Designing a minibinder against the papillomavirus E2 protein

Exposed beta strands pose a double chemical problem: their backbone edges need hydrogen-bond partners, while the aromatic and aliphatic side chains beside them need nonpolar cover of the right shape. This site on regulatory protein E2 from Alphapapillomavirus presents both demands to a 92-residue minibinder.

The target sequence, which may represent a single domain, is: TTPIVHLKGDANTLKCLRYRFKKHCTLYTAVSSTWHWTGHNVKHKSAIVTLTYDSEWQRDQFLSQVKIPKTITVSTGFMSIGGGTGGGSGGGS

The starting binder is: SSDEELKKLLEEVKKEVNEFLKKIEKEYKEKGEEKKIKVKLFVARPPKGGPNTITAGVEENVPAKDAEAIYNFLEKKFPGYEIEIAKEEEDQ

Structure prediction before any mutation:
Amino acid sequence: TTPIVHLKGDANTLKCLRYRFKKHCTLYTAVSSTWHWTGHNVKHKSAIVTLTYDSEWQRDQFLSQVKIPKTITVSTGFMSIGGGTGGGSGGGS
Amino acid sequence: SSDEELKKLLEEVKKEVNEFLKKIEKEYKEKGEEKKIKVKLFVARPPKGGPNTITAGVEENVPAKDAEAIYNFLEKKFPGYEIEIAKEEEDQ
Repeated sequence: TTPIVHLKGDANTLKCLRYRFKKHCTLYTAVSSTWHWTGHNVKHKSAIVTLTYDSEWQRDQFLSQVKIPKTITVSTGFMSIGGGTGGGSGGGS
Repeated sequence: SSDEELKKLLEEVKKEVNEFLKKIEKEYKEKGEEKKIKVKLFVARPPKGGPNTITAGVEENVPAKDAEAIYNFLEKKFPGYEIEIAKEEEDQ
């Protein structure tokens, strides 16, 4: 599993944040493009940007050193990948 | 700790989704198509309390029908969690 942060809020604000995060690139491993809600609960300009980290310690350092506007909701958690390239690993059970 | 609970939840979600995706891919194979569906799976704690979230992120090329099927599966399999399905915008 990989530690993550979801940033949820205004899509334009998130786009600006993604650009600014490049100055802090030692504090995360990757930043996603913008995710948009799909299905029945589509919110107008709400979007998601997700950052991934090498460790929970790196995530803690990012959150302590990088300022995130109060209008952006910050959720912490974990990610993994399902499906797709699972066949490439061979016979894991 | 709550982080350990999230990690355990993510492992369960991954197992269930992998099995479900195999069913979808088998149905495509039966129609003569070879399709692989890749999903990013997230579990997260909300900042204000309330139920933890399970989010499935699909690539643009995943048909809406399959994205909706994944959402419905997660909703039924993991009651008590907020289920989110999202589509990643291509960075142009």

All structures and binding effects here are computed predictions, not laboratory measurements.

In the starting model, the binder's first strand pairs with the target backbone from Thr76 to Gly82, and its third strand pairs with the target from Thr34 to Thr38. Its first helix lies over target Phe78. Each candidate is made from, and compared with, the best design so far, which I call the baseline. Mutations always refer to the binder.

The first candidate, D3S, is superior by the score. In the first helix, Asp3 forms a salt bridge with target Arg59 but also sits near the like charge of target Glu56. Serine gives up the bridge, hydrogen-bonds to Glu56 and still rests against target Phe78. Relief of charge repulsion is a plausible reason for the gain, and Ser3 enters the baseline.

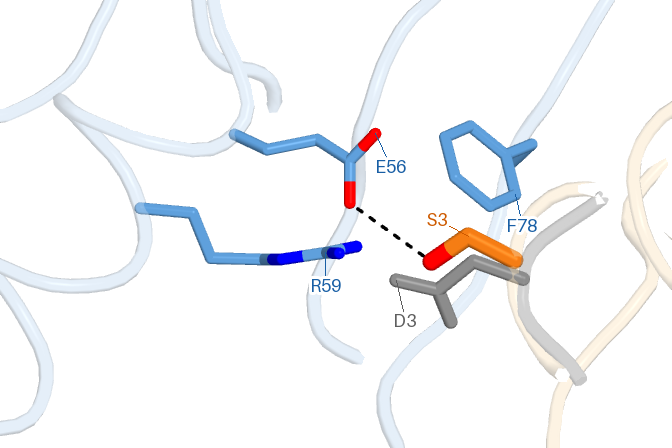
D3S beside target Glu56, Arg59 and Phe78, with the old side chain gray, the new one orange and target residues blue. Dashes in these pictures mark polar contacts in a single prediction; the discussion ignores those that don't recur across predictions.

E89G leaves the score about level. This loop residue, just past the third strand, loses its hydrogen bond and packing with target His36, but its backbone still bonds to target Ser33 and Thr34. The side chain seems dispensable, and the baseline stands.

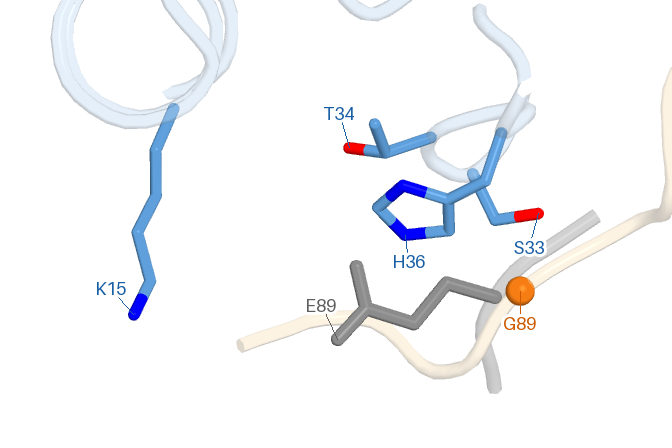
E89G with target Lys15, Ser33, Thr34 and His36.

With V43G and R45Y, the binder is predicted to bind more weakly. Both first-strand positions keep their backbone bonds, to target Phe78 and Thr76 respectively, but the first helix loses hydrogen bonds to target Glu56 and Ser80. Glycine may loosen the strand and its support for the helix, although the tyrosine could also be responsible. Neither is kept.

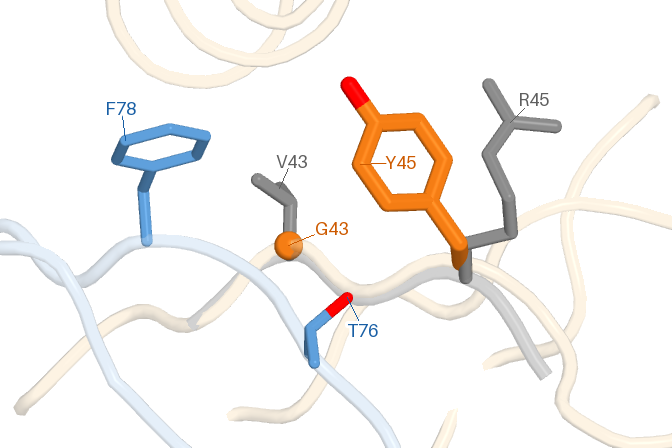
V43G and R45Y with target Thr76 and Phe78.

P47F is predicted to be tolerated, without improving on the baseline. The loop proline lies against target Thr73, whereas phenylalanine contacts target Val74 and makes a backbone hydrogen bond to it. Replacing proline frees an amide NH for such bonding, yet the exchange brings no evident benefit.

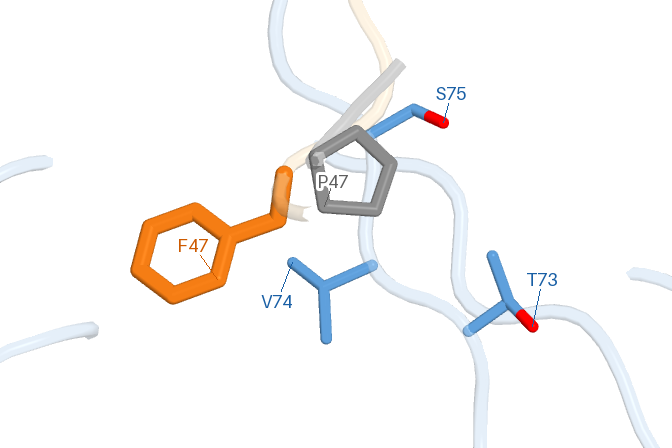
P47F near target Thr73, Val74 and Ser75.

L10A makes little difference to the score and is not adopted. From the first helix, Leu10 covers target Thr1, Phe78, Met79 and Ser80, while alanine only grazes Thr1 and Ser80. New packing elsewhere, including binder Val43 against target Phe78, may offset the loss.

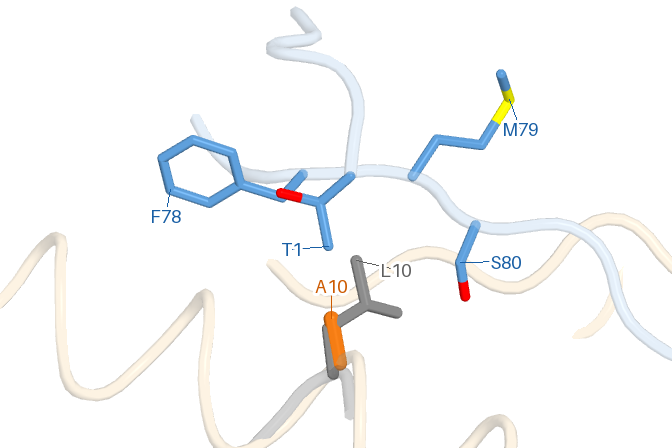
L10A facing target Thr1, Phe78, Met79 and Ser80.

For K40W, the predicted effect is neutral. Lys40 in the first strand lies along target Trp35, Met79 and Ile81, and tryptophan retains Trp35 and Ile81 but not Met79. A bigger ring does not necessarily cover more of the target, and lysine stays.

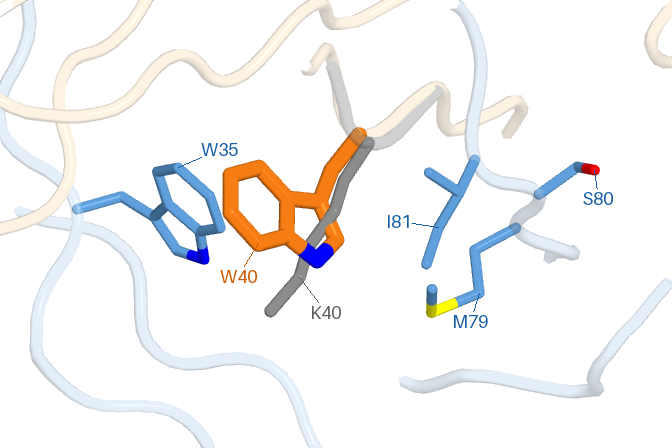
K40W with target Trp35, Met79, Ser80 and Ile81.

The combination of A44T, R45V and A86I is predicted to bind more tightly. In the first strand, Thr44 settles against target Thr76, which alanine only brushes, and Val45 preserves the backbone bond to that residue. In the third strand, Ile86 extends alanine's contacts with target Trp35 and Trp37 to His36 and Ile48, although binder Lys40 loses touch with target Met79. All the new residues are beta-branched, so strand stabilization and fuller nonpolar packing could both contribute. Their effects cannot be separated here, and all three join the baseline.

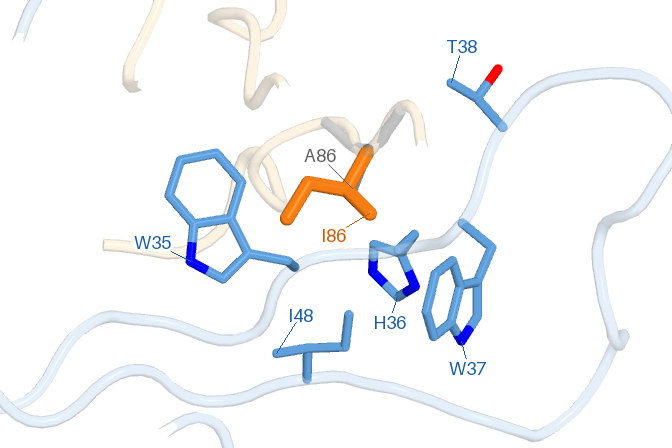
A86I among target Trp35, His36, Trp37 and Ile48.

On this new baseline, E89G again scores about the same. Here Glu89 has a salt bridge to target Lys15 and leans on target Thr34 and His36. Glycine keeps only the backbone bond to Thr34, suggesting that the ion pair adds little. Glutamate remains in place.

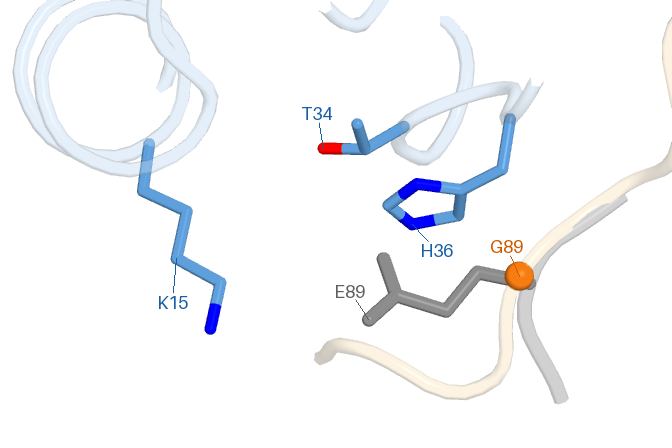
E89G beside target Lys15, Thr34 and His36.

Together, K87F and E88S are predicted to be tolerated but no better, so neither is retained. In the third strand, Phe87 adds packing against target His36 and Thr38. Ser88 stays against target Trp35 but lacks glutamate's hydrogen bond to target Ser33, and binder Glu89 loses its salt bridge. These changes may cancel, or each may matter little.

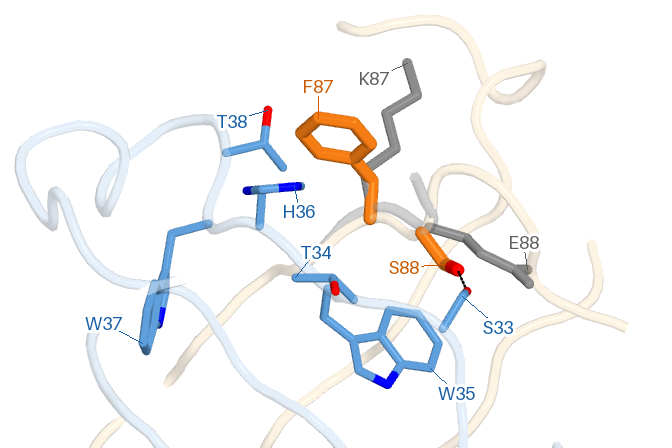
K87F and E88S along target Ser33 through Thr38.

Pairing K40M with E88P is predicted to be advantageous. Met40 keeps the contact with target Trp35 and regains target Met79, a nonpolar patch that should suit a flexible, uncharged chain. Pro88 also contacts Trp35, giving up the hydrogen bond to target Ser33, and may stiffen the end of the third strand. Either could account for the gain, and both are carried forward.

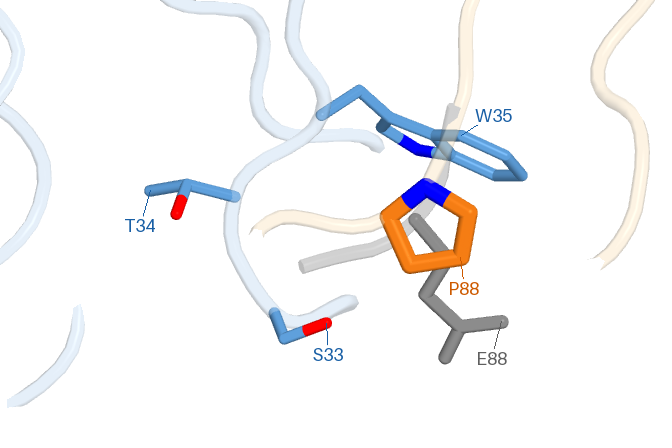
E88P with target Ser33, Thr34 and Trp35.

The candidate carrying P47L and I85V is on a par with the baseline, which stands. Like phenylalanine, Leu47 trades target Thr73 for packing and a backbone bond with target Val74. In the third strand, Val85 loses isoleucine's packing against target Thr38 but keeps the backbone pairing and adds another hydrogen bond there.

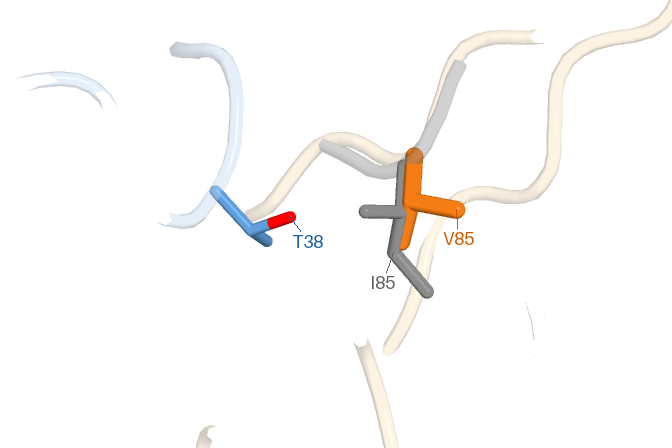
I85V next to target Thr38.

Predicted binding is essentially unchanged by K22R and V39L, and they are set aside. Neither lysine nor arginine at helix position 22 holds a lasting contact with the target. Position 39 in the first strand bonds to target Gly82 through its backbone, which leucine can do as well as valine.

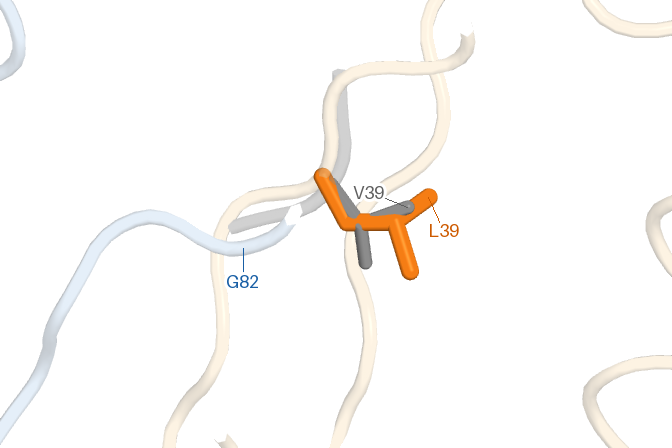
V39L next to target Gly82.

P47L alone is also neutral by the score. Leucine exchanges proline's contact with target Thr73 for packing against target Val74 and Thr76, plus the backbone bond to Val74. Perhaps the added contacts only repay the loss of proline's rigidity. The baseline keeps Pro47.

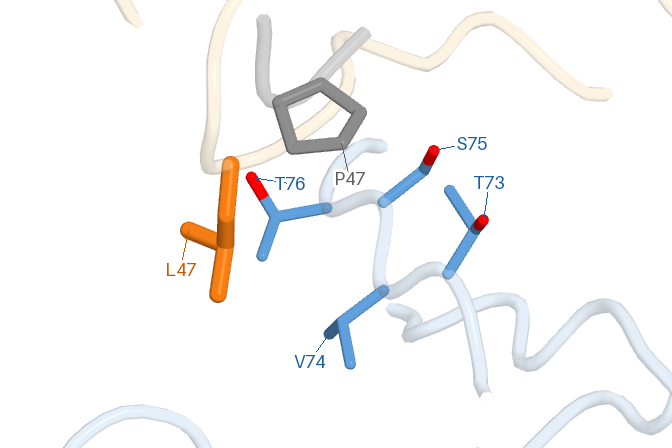
P47L along target Thr73 through Thr76.

Combining L41V with I86Y is predicted to be severely damaging. Val41 maintains the first strand's backbone bond to target Ser80, and Tyr86 touches the same target residues as isoleucine. Around them, however, binder Phe42 loses target Trp35, and binder Glu84 loses its hydrogen bond to target Trp37. The bulky ring may be disturbing its neighbors, though L41V could share the blame. Both are discarded.

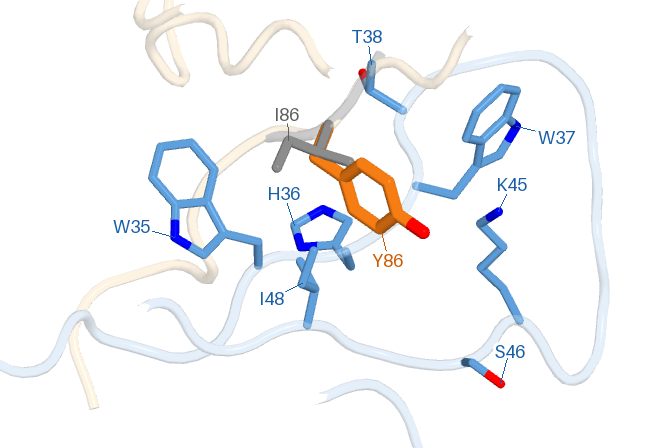
I86Y amid target residues including Trp35, His36, Trp37 and Ile48.

T44A with I86V is inferior by the score and is dropped. Ala44 merely skims target Ser75 and Thr76, where threonine sits snugly, and Val86 no longer reaches target Ile48. Since Val45 is still present, the result suggests that Thr44, Ile86 or both contribute useful packing.

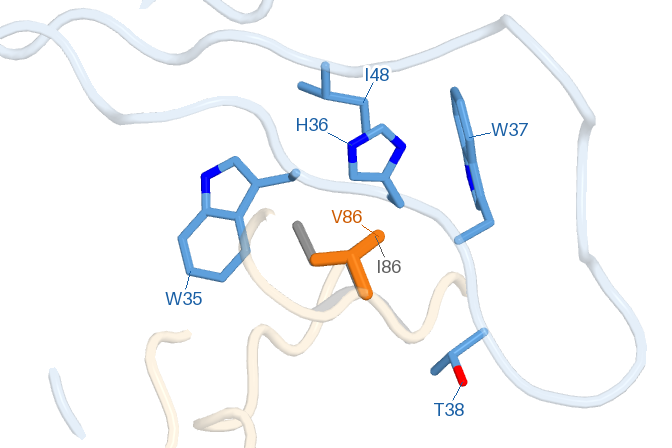
I86V with target Trp35 through Thr38 and Ile48.

Making S3V and K87A gives a candidate predicted to bind more weakly, so the baseline holds. Val3 still touches target Phe78 but has no hydroxyl to offer target Glu56. Ala87 keeps its backbone pairing with target His36 and gains contact with target Thr38, while losing a further hydrogen bond to His36. Either polar loss could explain the decline.

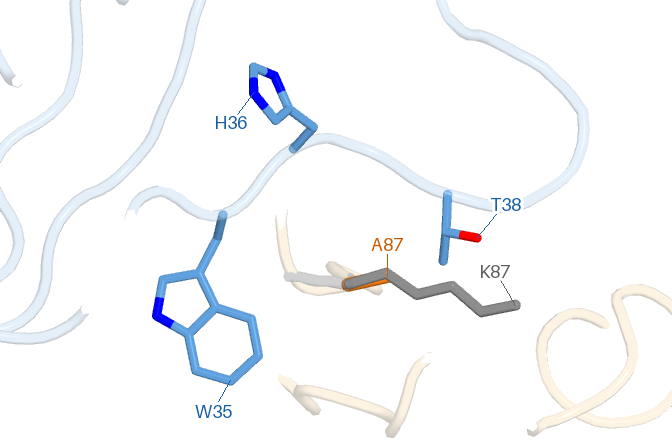
K87A near target Trp35, His36 and Thr38.

The score hardly moves with K8A, I85V and E89G, and none is adopted. Binder position 8, in the first helix, has no persistent target contact before or after. Val85 stays paired with target Thr38, and Gly89 with target Thr34. Once more, losing the salt bridge to target Lys15 carries no apparent cost.

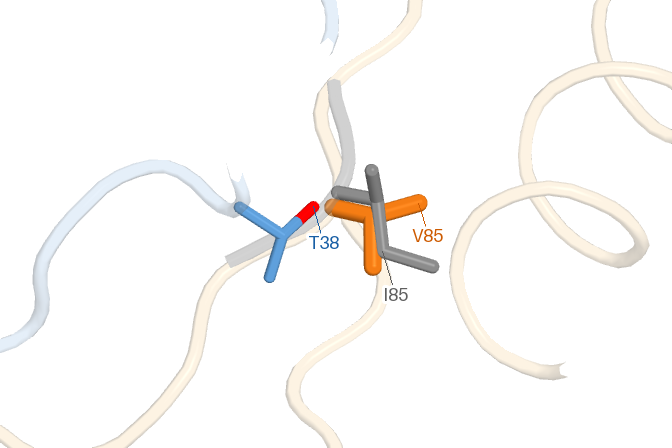
I85V alongside target Thr38.

P47L, A64E and Y71F are predicted to be tolerated as a group, with no gain over the baseline. Leu47 again meets target Val74 and Thr76. In the second helix, Glu64 just reaches target Gly39, where alanine has no stable contact, and Phe71 swaps tyrosine's packing against target His40 for a glancing touch on target Asn41. This edge of the interface appears permissive.

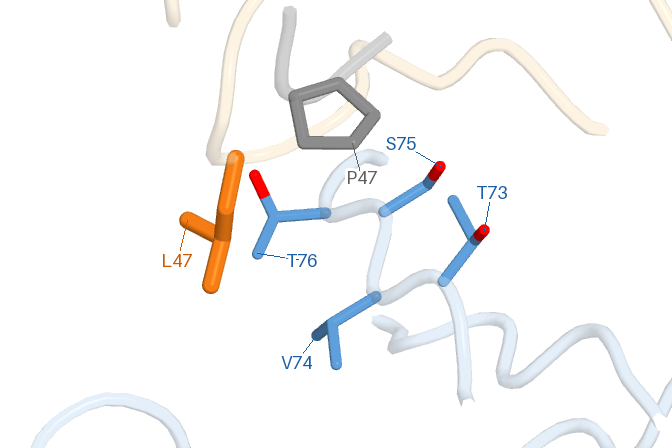
P47L with target Thr73, Val74, Ser75 and Thr76.

K14Y together with I86W is predicted to bind far more weakly. In the first helix, Tyr14 replaces lysine's hydrogen bond to target Ser80 with packing against target Gly83. Trp86 reaches target His6 and Lys8 but leaves His36, while binder Phe42 loses target Trp35 and Thr50. The resemblance to the Tyr86 candidate suggests crowding by a large ring, although neither aromatic is tested alone. The pair is not kept.

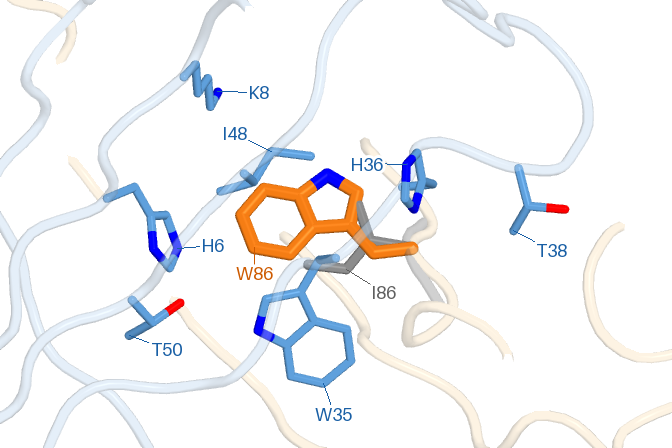
I86W amid target residues including His6, Lys8, Trp35, Ile48 and Thr50.

The best design overall carries D3S, K40M, A44T, R45V, A86I and E88P. It is far superior to the start by the score, and its interface is predicted with confidence.

Its sequence is: SSSEELKKLLEEVKKEVNEFLKKIEKEYKEKGEEKKIKVMLFVTVPPKGGPNTITAGVEENVPAKDAEAIYNFLEKKFPGYEIEIIKPEEDQ

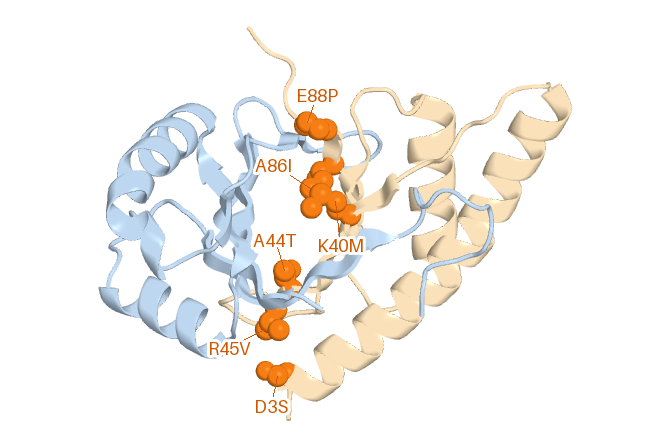
The whole final complex, with the target pale blue, the binder pale orange and side chains that differ from the start as orange spheres.

The predictions favor a binder that pairs with both target strand edges, through binder positions 39, 41, 43 and 45 on one side and 85, 87 and 89 on the other. Between them, they favor closely fitted nonpolar cover for target Trp35, Trp37, Ile48 and Met79, supplied by binder Met40, Phe42, Ile86 and Pro88, with beta-branched residues at 44 and 45. Phe42 is never varied, so its role is inferred from contacts, and the others are supported as combinations. Near target Glu56, the preferred residue at binder position 3 is a small, neutral hydrogen-bond donor.

Binder positions 10, 47 and 89 accept the substitutions tried, and extra contacts at 47 bring no predicted reward. The designs to avoid, with the caution that each involves paired mutations, put glycine at 43 with tyrosine at 45, remove the hydroxyl at 3 along with the lysine at 87, or trim 44 and 86 together. Above all, the predictions favor a medium-sized, branched aliphatic residue at 86 over a large aromatic, leaving binder Phe42 seated against target Trp35.